# Mutating a nanobody against UPF0235 protein Smar_0527

The nanobody covered a surface of the Thermoprotei protein Smar_0527 formed by two helices, one near each end of the chain, and a neighboring strand and loop. Every structure and every effect on binding reported here came from computation, not experiment.

Target sequence: MSENNEVINKILKILQESKDGVIIPIYVKPNSDRDALVLEGDELVFYTTEIPEKGRANAALIRFLSKKVGLPHSKIDIIYGARTRSKKILVRDIDTEKLAEKLTEIISSQ

Starting nanobody: DVQLQESGGGLVQAGGSLRLSCAASGSIDSFLIMGWWRQAPGKEREFVARIVFNGNINLADSVKGRFTISIDSAENTLALQMNRLKPEDTAVYYCFAYRGERYWGQGTQVTVSS

Backbone model:
Amino acid sequence: MSENNEVINKILKILQESKDGVIIPIYVKPNSDRDALVLEGDELVFYTTEIPEKGRANAALIRFLSKKVGLPHSKIDIIYGARTRSKKILVRDIDTEKLAEKLTEIISSQ
Amino acid sequence: DVQLQESGGGLVQAGGSLRLSCAASGSIDSFLIMGWWRQAPGKEREFVARIVFNGNINLADSVKGRFTISIDSAENTLALQMNRLKPEDTAVYYCFAYRGERYWGQGTQVTVSS
Repeated sequence: MSENNEVINKILKILQESKDGVIIPIYVKPNSDRDALVLEGDELVFYTTEIPEKGRANAALIRFLSKKVGLPHSKIDIIYGARTRSKKILVRDIDTEKLAEKLTEIISSQ
Repeated sequence: DVQLQESGGGLVQAGGSLRLSCAASGSIDSFLIMGWWRQAPGKEREFVARIVFNGNINLADSVKGRFTISIDSAENTLALQMNRLKPEDTAVYYCFAYRGERYWGQGTQVTVSS
């Protein structure tokens, strides 16, 4: 069993489909030594060097996803948890399977 | 071009079993993800089961313990074995595959009578 296939399977269980796009539940850990997306157990965790104030961690998350997934910022919104570490991110104009594939690639290449 | 053709649907009494099959054009092992979705009257299409290439399997909570998904490489088919069927399982069942983009079958009707 490929390790990437185990990772994509877990990501597919995490992602939530909606009428407006695909929802990514993510936990954010600020004040870290780098920006990285990690699968910890059955949870997606975003580490960022930014502080958890004035939307800095939120902005880092959006920039990271935009660059890595290859979608403009206008396709990516925080729809829940703007002031908490547990967030839900809506990503538009992408199929669930394509997003899961891209997230797997990000996690595997870090 | 990818074509998916379902078979095996029909009418069955509650508690019974059905086996759905999906034949794919080309090698079934070429898809990263294959699975089954279903759509009941008046509802949105919902996930039933998927298999990721080389063996990871997910089932919807509502079908765990009753449904089994498998690939038969010799017949080049995806199968869904459905046991202990309930009226709530009544739906059109769609074969699904992903290889860079989504592919859908035409659907097969499963009707479970009380």

Numbering is sequential along each chain, not by an antibody scheme. Mutations were all in the binder, and each variant was built from and compared with the best design so far.

## V52L, Y98F and R102F

Binder Val52 in CDR2 lay against target Asn5 and Asn9. In CDR3, Tyr98 touched target Glu97 and hydrogen-bonded to Glu101, while Arg102 formed salt bridges with Glu17 and Glu97. With V52L, Y98F and R102F, predicted affinity fell sharply, and no reliable pose emerged. Losing both a hydroxyl and a positive charge facing glutamates was a plausible cause.

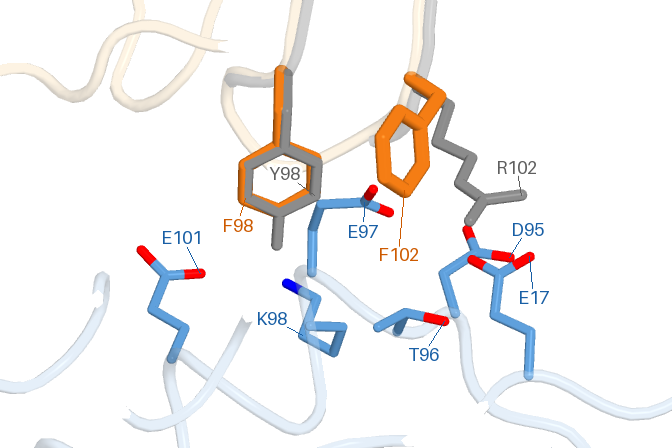
R102F and Y98F are overlaid on the earlier pose near target Glu17, Glu97 and Glu101, with old side chains gray, new ones orange and target residues blue. The close-ups each come from a single predicted structure, whose polar contacts are dashed; the discussion ignores those that don't recur across predictions.

## R50G and N56D

In CDR2, Arg50 rested on target Leu12, and Asn56 on Met1 and Asn9. The model indicated that R50G with N56D greatly weakened the interface, leaving the binder's placement uncertain. Both mutations made the binder more negative, which may have suited this acidic site poorly.

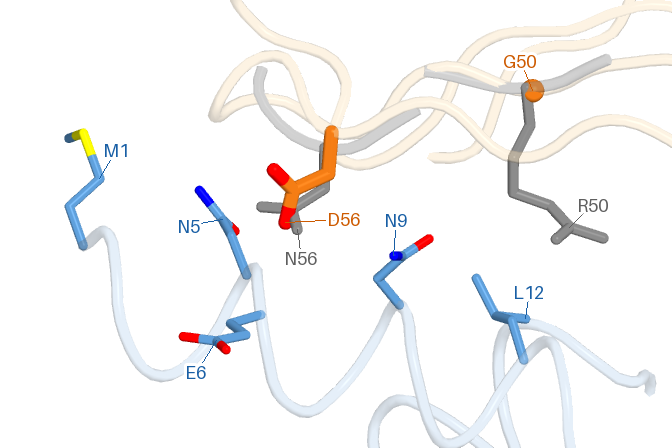
N56D and R50G are shown with target Met1, Asn9 and Leu12.

## R102Y

R102Y alone replaced the arginine that paired with target Glu17 and Glu97 and touched Asp95. The computed verdict on binding was much worse. Tyr102 hydrogen-bonded to Glu97 and the nearby backbone, and binder Arg45 and Arg50 picked up salt bridges, but Gly100 lost its backbone bond to target Lys98. Neutral hydrogen bonds apparently could not replace arginine at this position.

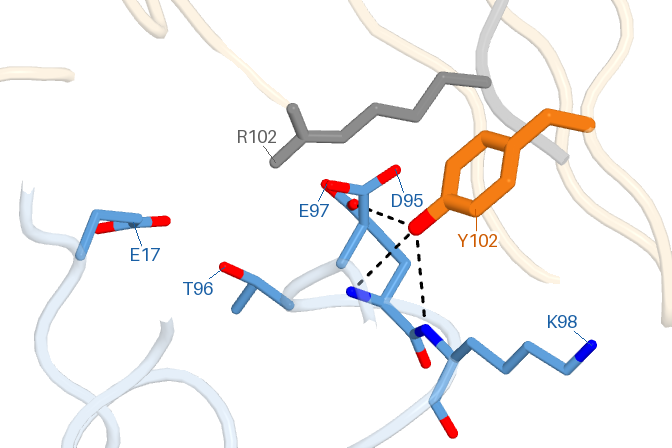
R102Y is shown with target Glu17, Asp95, Glu97 and Lys98.

## V52Q and R102K

V52Q changed the valine beside target Asn5 and Asn9, and R102K the arginine bridging Glu17 and Glu97. Where both were made, predicted affinity dropped. Gln52 touched Asn9 and Leu12, while Lys102 kept the salt bridge to Glu97 but not to Glu17. Lysine may span several carboxylates less well than arginine's broad guanidinium group, although the glutamine could also have contributed.

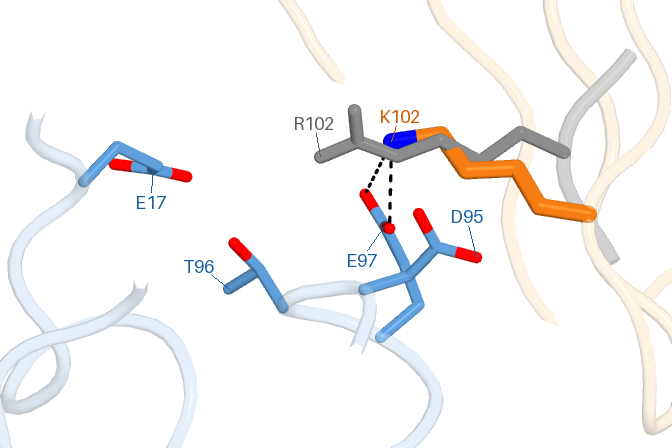
R102K is shown with target Glu17, Asp95 and Glu97.

## R50K and G100D

Binder Arg50 contacted target Leu12, and the backbone of Gly100 in CDR3 hydrogen-bonded to Lys98. In the model, R50K with G100D weakened the interface severely and gave no dependable pose. Aspartate may have restricted the loop's backbone or been repelled by target Glu97 and Glu101, but its effect could not be separated from the lysine's.

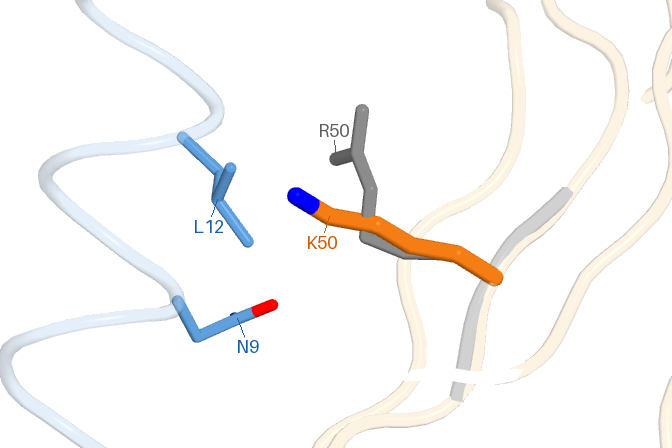
R50K is overlaid on the earlier pose near target Asn9 and Leu12.

## R50N, N56P and R102E

These mutations replaced Arg50 at target Leu12, Asn56 at Met1 and Asn9, and Arg102 at Glu17 and Glu97. Binding was predicted to be far worse, and the complex could not be modelled with confidence. Glutamate at 102 would have faced like charges, and proline may have distorted CDR2.

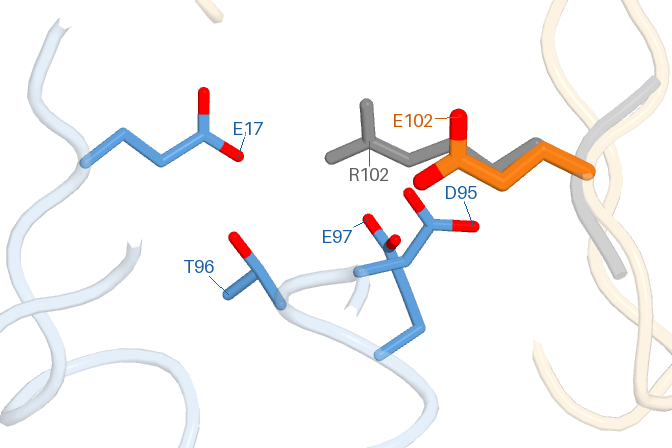
R102E is overlaid on the earlier pose near target Glu17, Asp95 and Glu97.

## I33A

Ile33 in CDR1 packed against target Leu12 and Glu97. With I33A, predicted affinity climbed, and the variant became the best design so far. Ala33 only grazed Glu97, and the binder shifted: framework Phe47 met target Glu17, and Arg50 left Leu12 to form a salt bridge with Glu17. Phe53 lost its backbone bond to target Asn5. Removing bulk probably let the binder settle more favorably against the acidic residues.

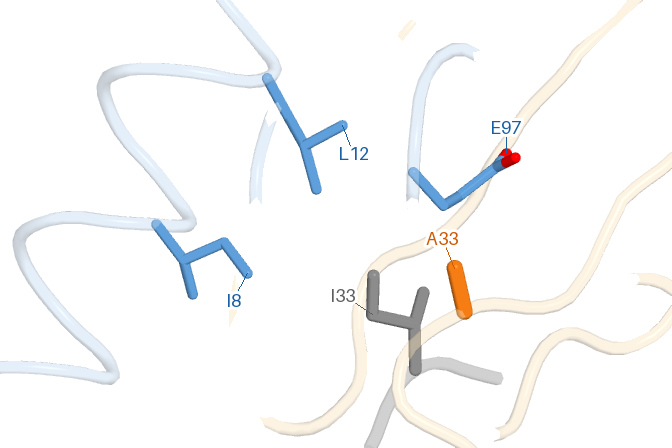
I33A is shown with target Ile8, Leu12 and Glu97.

## F53N and N58Q

In the shifted pose, Phe53 of CDR2 made only slight contact with target Asn9, as did Asn58 with Leu12 and Lys13. The model found that F53N with N58Q strengthened the interface, and both were carried forward. Asn53 hydrogen-bonded to Asn9, while Gln58 remained marginal. Binder Leu32 traded target Glu101 for Leu12, and Arg102 gained a salt bridge to Glu17. An amide plausibly suited Asn9 better than an aromatic ring, though neither mutation was tested alone.

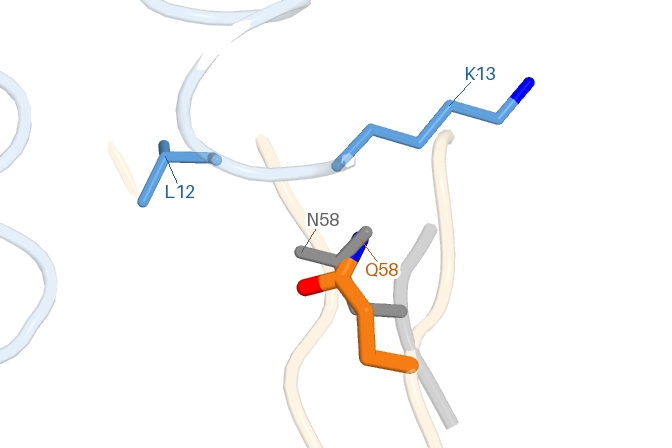
N58Q is shown with target Leu12 and Lys13.

## A33P and R102L

Binder Ala33 scarcely reached target Glu97, whereas Arg102 now formed salt bridges with Glu17, Asp95 and Glu97. The computed verdict on A33P with R102L was a large loss of binding. The pose moved, placing Pro33 on target Ile8 and Leu12 and Leu102 on Glu97 and Glu101. The new packing apparently did not make up for the lost charge pairing.

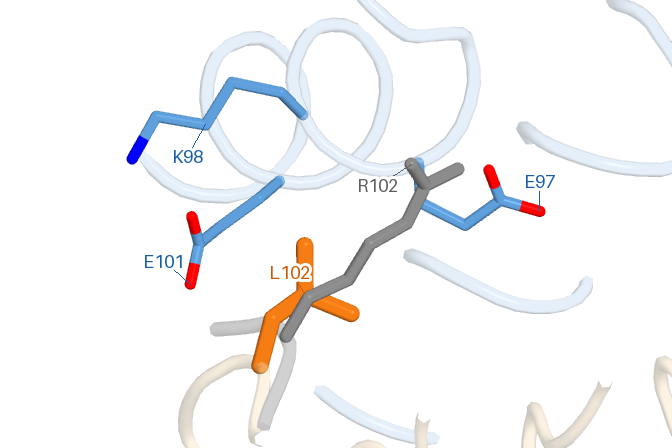
R102L is shown near target Glu97, Lys98 and Glu101, with the old binder overlaid on the new pose.

## A33L and N56T

Ala33 lay at the margin of target Glu97, and Asn56 lightly touched Asn9 and Lys13. Where A33L and N56T were made, predicted affinity fell steeply. Leu33 packed against Leu12 and Glu97, much as isoleucine had, and Thr56 against Lys13, but binder Arg50 lost its salt bridge to Glu97. Renewed bulk at 33 may have undone the benefit of alanine.

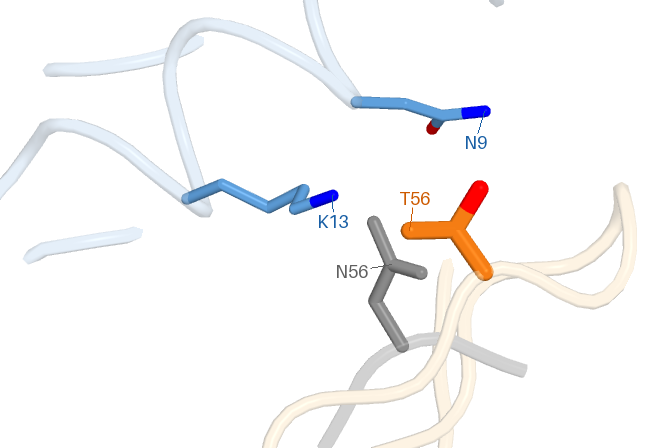
N56T is shown with target Asn9 and Lys13.

## L32M, R50Y and F96I

Leu32 in CDR1 contacted target Ile8 and Leu12, Arg50 paired with Glu17 and Glu97, and Phe96 in CDR3 brushed Glu97. According to the model, L32M, R50Y and F96I greatly weakened the interface, and no credible pose remained. Tyrosine could not form the arginine's salt bridges, one likely contributor.

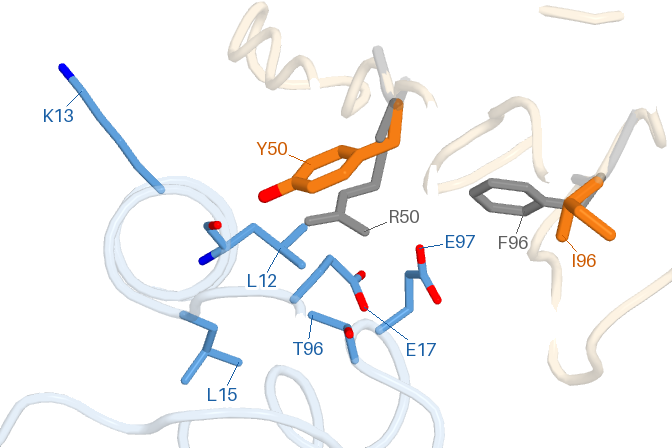
R50Y and F96I are overlaid on the earlier pose near target Leu12, Glu17 and Glu97.

## F96N, Y98D and R102Y

These CDR3 mutations replaced Phe96 beside target Glu97, Tyr98 on Glu97, Lys98 and Glu101, and Arg102 among Glu17, Asp95 and Glu97. Predicted binding was much worse, with no well-defined pose. R102Y had already been costly alone, and Asp98 probably added repulsion from the target's glutamates.

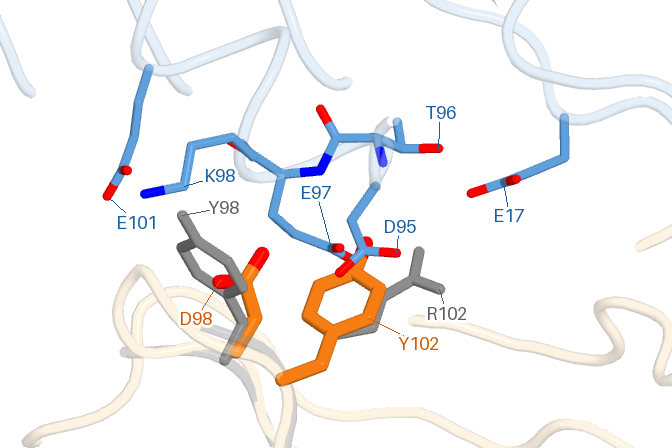
R102Y and Y98D are overlaid on the earlier pose near target Glu17, Asp95, Glu97 and Glu101.

## V52L

Binder Val52 now rested on target Leu12. With V52L alone, predicted affinity was about the same, and the mutation was not retained at this step. Leu52 also reached Asn9, and binder Asn53 gained a hydrogen bond to Asn5. The position seemed to tolerate a longer aliphatic side chain, but the extra contacts brought no clear benefit.

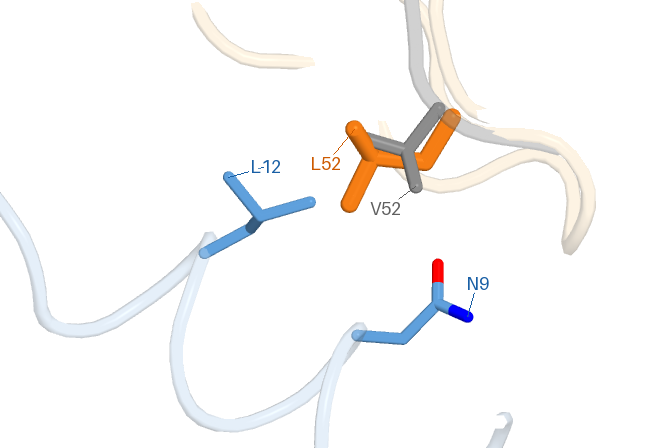
V52L is shown with target Asn9 and Leu12.

## R50S, Y98D and G100D

Arg50 paired with target Glu17 and Glu97, Tyr98 hydrogen-bonded to Glu101, and the Gly100 backbone bonded to Lys98. In the model, R50S, Y98D and G100D severely weakened the interface and left the pose unresolved. Removing a positive charge and adding negative ones opposite an acidic surface probably created repulsion.

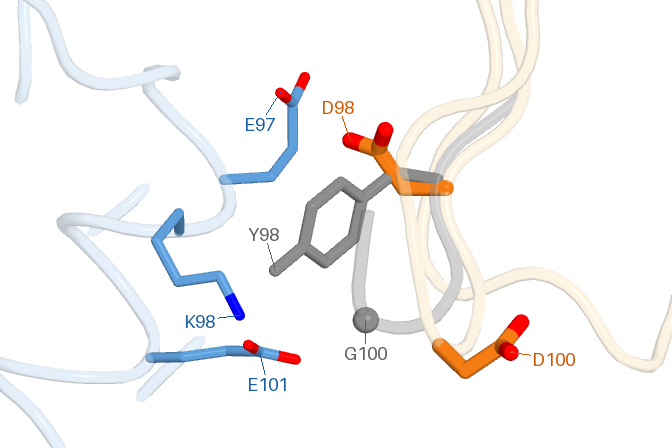
Y98D and G100D are overlaid on the earlier pose near target Glu97, Lys98 and Glu101.

## V52L, N54D and I57T

In CDR2, Val52 contacted target Leu12 and Asn54 contacted Asn9, while Ile57 had no consistent partner. The computed verdict on V52L, N54D and I57T was improved binding, making this the best design so far. Leu52 spanned Asn9, Leu12 and Lys13, Asp54 formed a salt bridge with Lys13, and Thr57 still made no stable contact. Binder Asn53 again bonded to target Asn5. Because V52L alone had been neutral, the new charge pair was a plausible source of the gain, although it was not isolated.

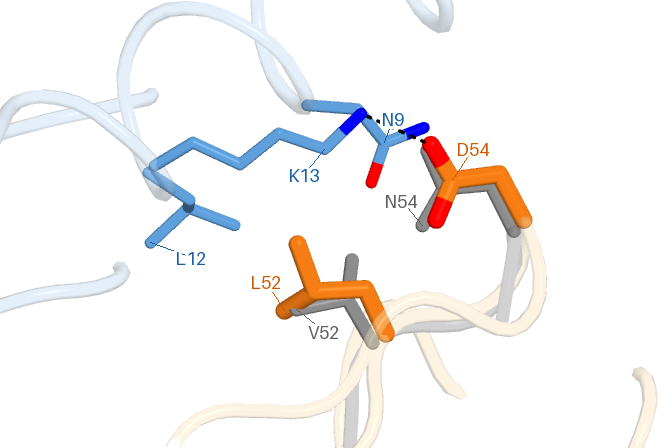
V52L and N54D are shown with target Asn9, Leu12 and Lys13.

## Y98T

Binder Tyr98 lay across target Glu97, Lys98 and Glu101 and hydrogen-bonded to the last. Where Y98T was made, predicted affinity dropped sharply. Thr98 touched only Glu97, and the bonds from binder Arg50 to Glu97 and from Asn53 to Asn5 were lost. Threonine kept a hydroxyl but evidently lacked the reach and broad face of the tyrosine ring.

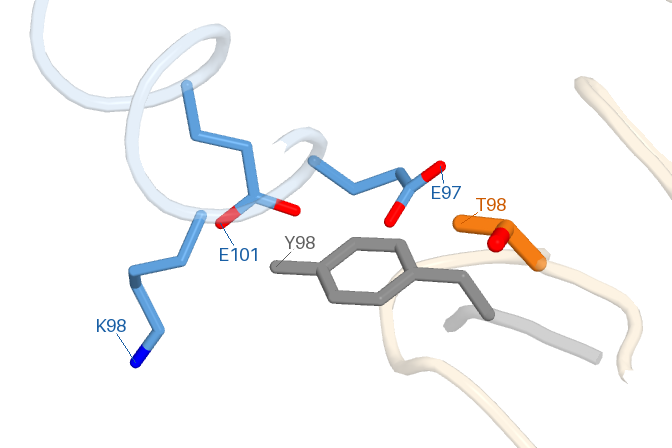
Y98T is shown with target Glu97, Lys98 and Glu101.

## A33V, L52V and N53F

Ala33 grazed target Glu97, Leu52 covered Asn9, Leu12 and Lys13, and Asn53 hydrogen-bonded to Asn5 and Asn9. The model indicated that A33V, L52V and N53F weakened the interface greatly. Val33 pressed on Glu97, Val52 no longer reached Lys13, and Phe53 made no lasting contact. Binder Asp54 also lost its salt bridge to Lys13. The missing polar bonds and the added bulk at 33 were both plausible causes.

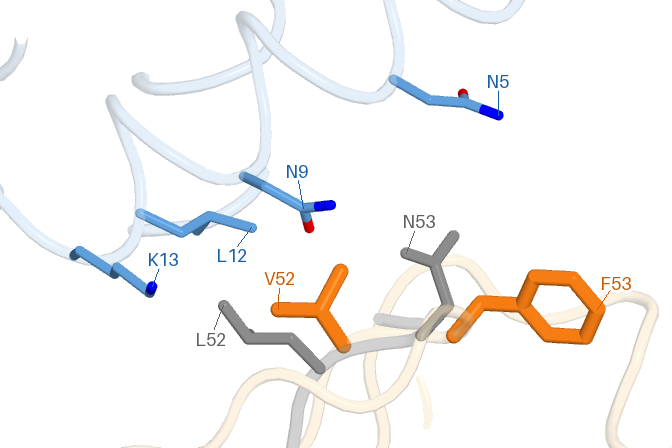
L52V and N53F are shown with target Asn5, Asn9, Leu12 and Lys13.

## R50Y and R102K

Binder Arg50 and Arg102 both paired with target Glu17 and Glu97, and Arg102 also with Asp95. With R50Y and R102K, the predicted outcome was far worse binding and no trustworthy pose. A lysine was apparently insufficient where two arginines had engaged the acidic cluster.

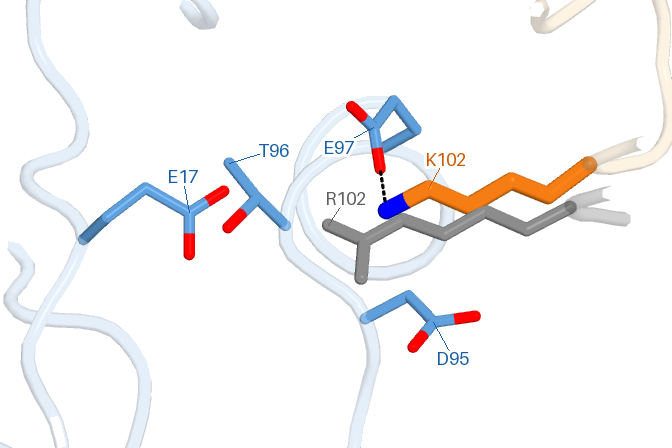
R102K is shown with target Glu17, Asp95 and Glu97.

## Final design

The best design overall carried I33A, V52L, F53N, N54D, I57T and N58Q. It was predicted to bind far better than the starting nanobody, with a confidently modelled interface.

Final sequence: DVQLQESGGGLVQAGGSLRLSCAASGSIDSFLAMGWWRQAPGKEREFVARILNDGNTQLADSVKGRFTISIDSAENTLALQMNRLKPEDTAVYYCFAYRGERYWGQGTQVTVSS

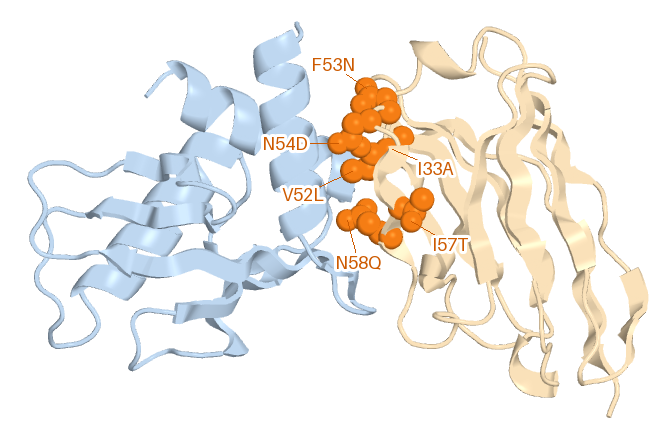
The final complex is shown with the target pale blue, the binder pale orange and side chains differing from the start as orange spheres.

## What the target wants from a binder

The predictions favored arginines at binder positions 50 and 102, facing the target's acidic cluster of Glu17, Asp95 and Glu97. Every variant replacing either fared worse, even with lysine, although Arg50 was never changed alone. They also favored tyrosine at 98, long enough to cover target Glu97 and Lys98 and hydrogen-bond to Glu101. Gly100 supplied a backbone bond to Lys98.

Along the target's N-terminal helix, the favored design placed leucines at 32 and 52 against Leu12, with valine at 52 about as good when compared directly. It offered an amide at 53 to target Asn5 and Asn9, and a carboxylate at 54 to Lys13, though these polar changes were only introduced in combinations. Position 33 did best with a small alanine.

The predictions argued against bulk at 33, a short side chain at 98, loss of either arginine, and acidic residues at 98, 100 or 102, opposite the target's own carboxylates.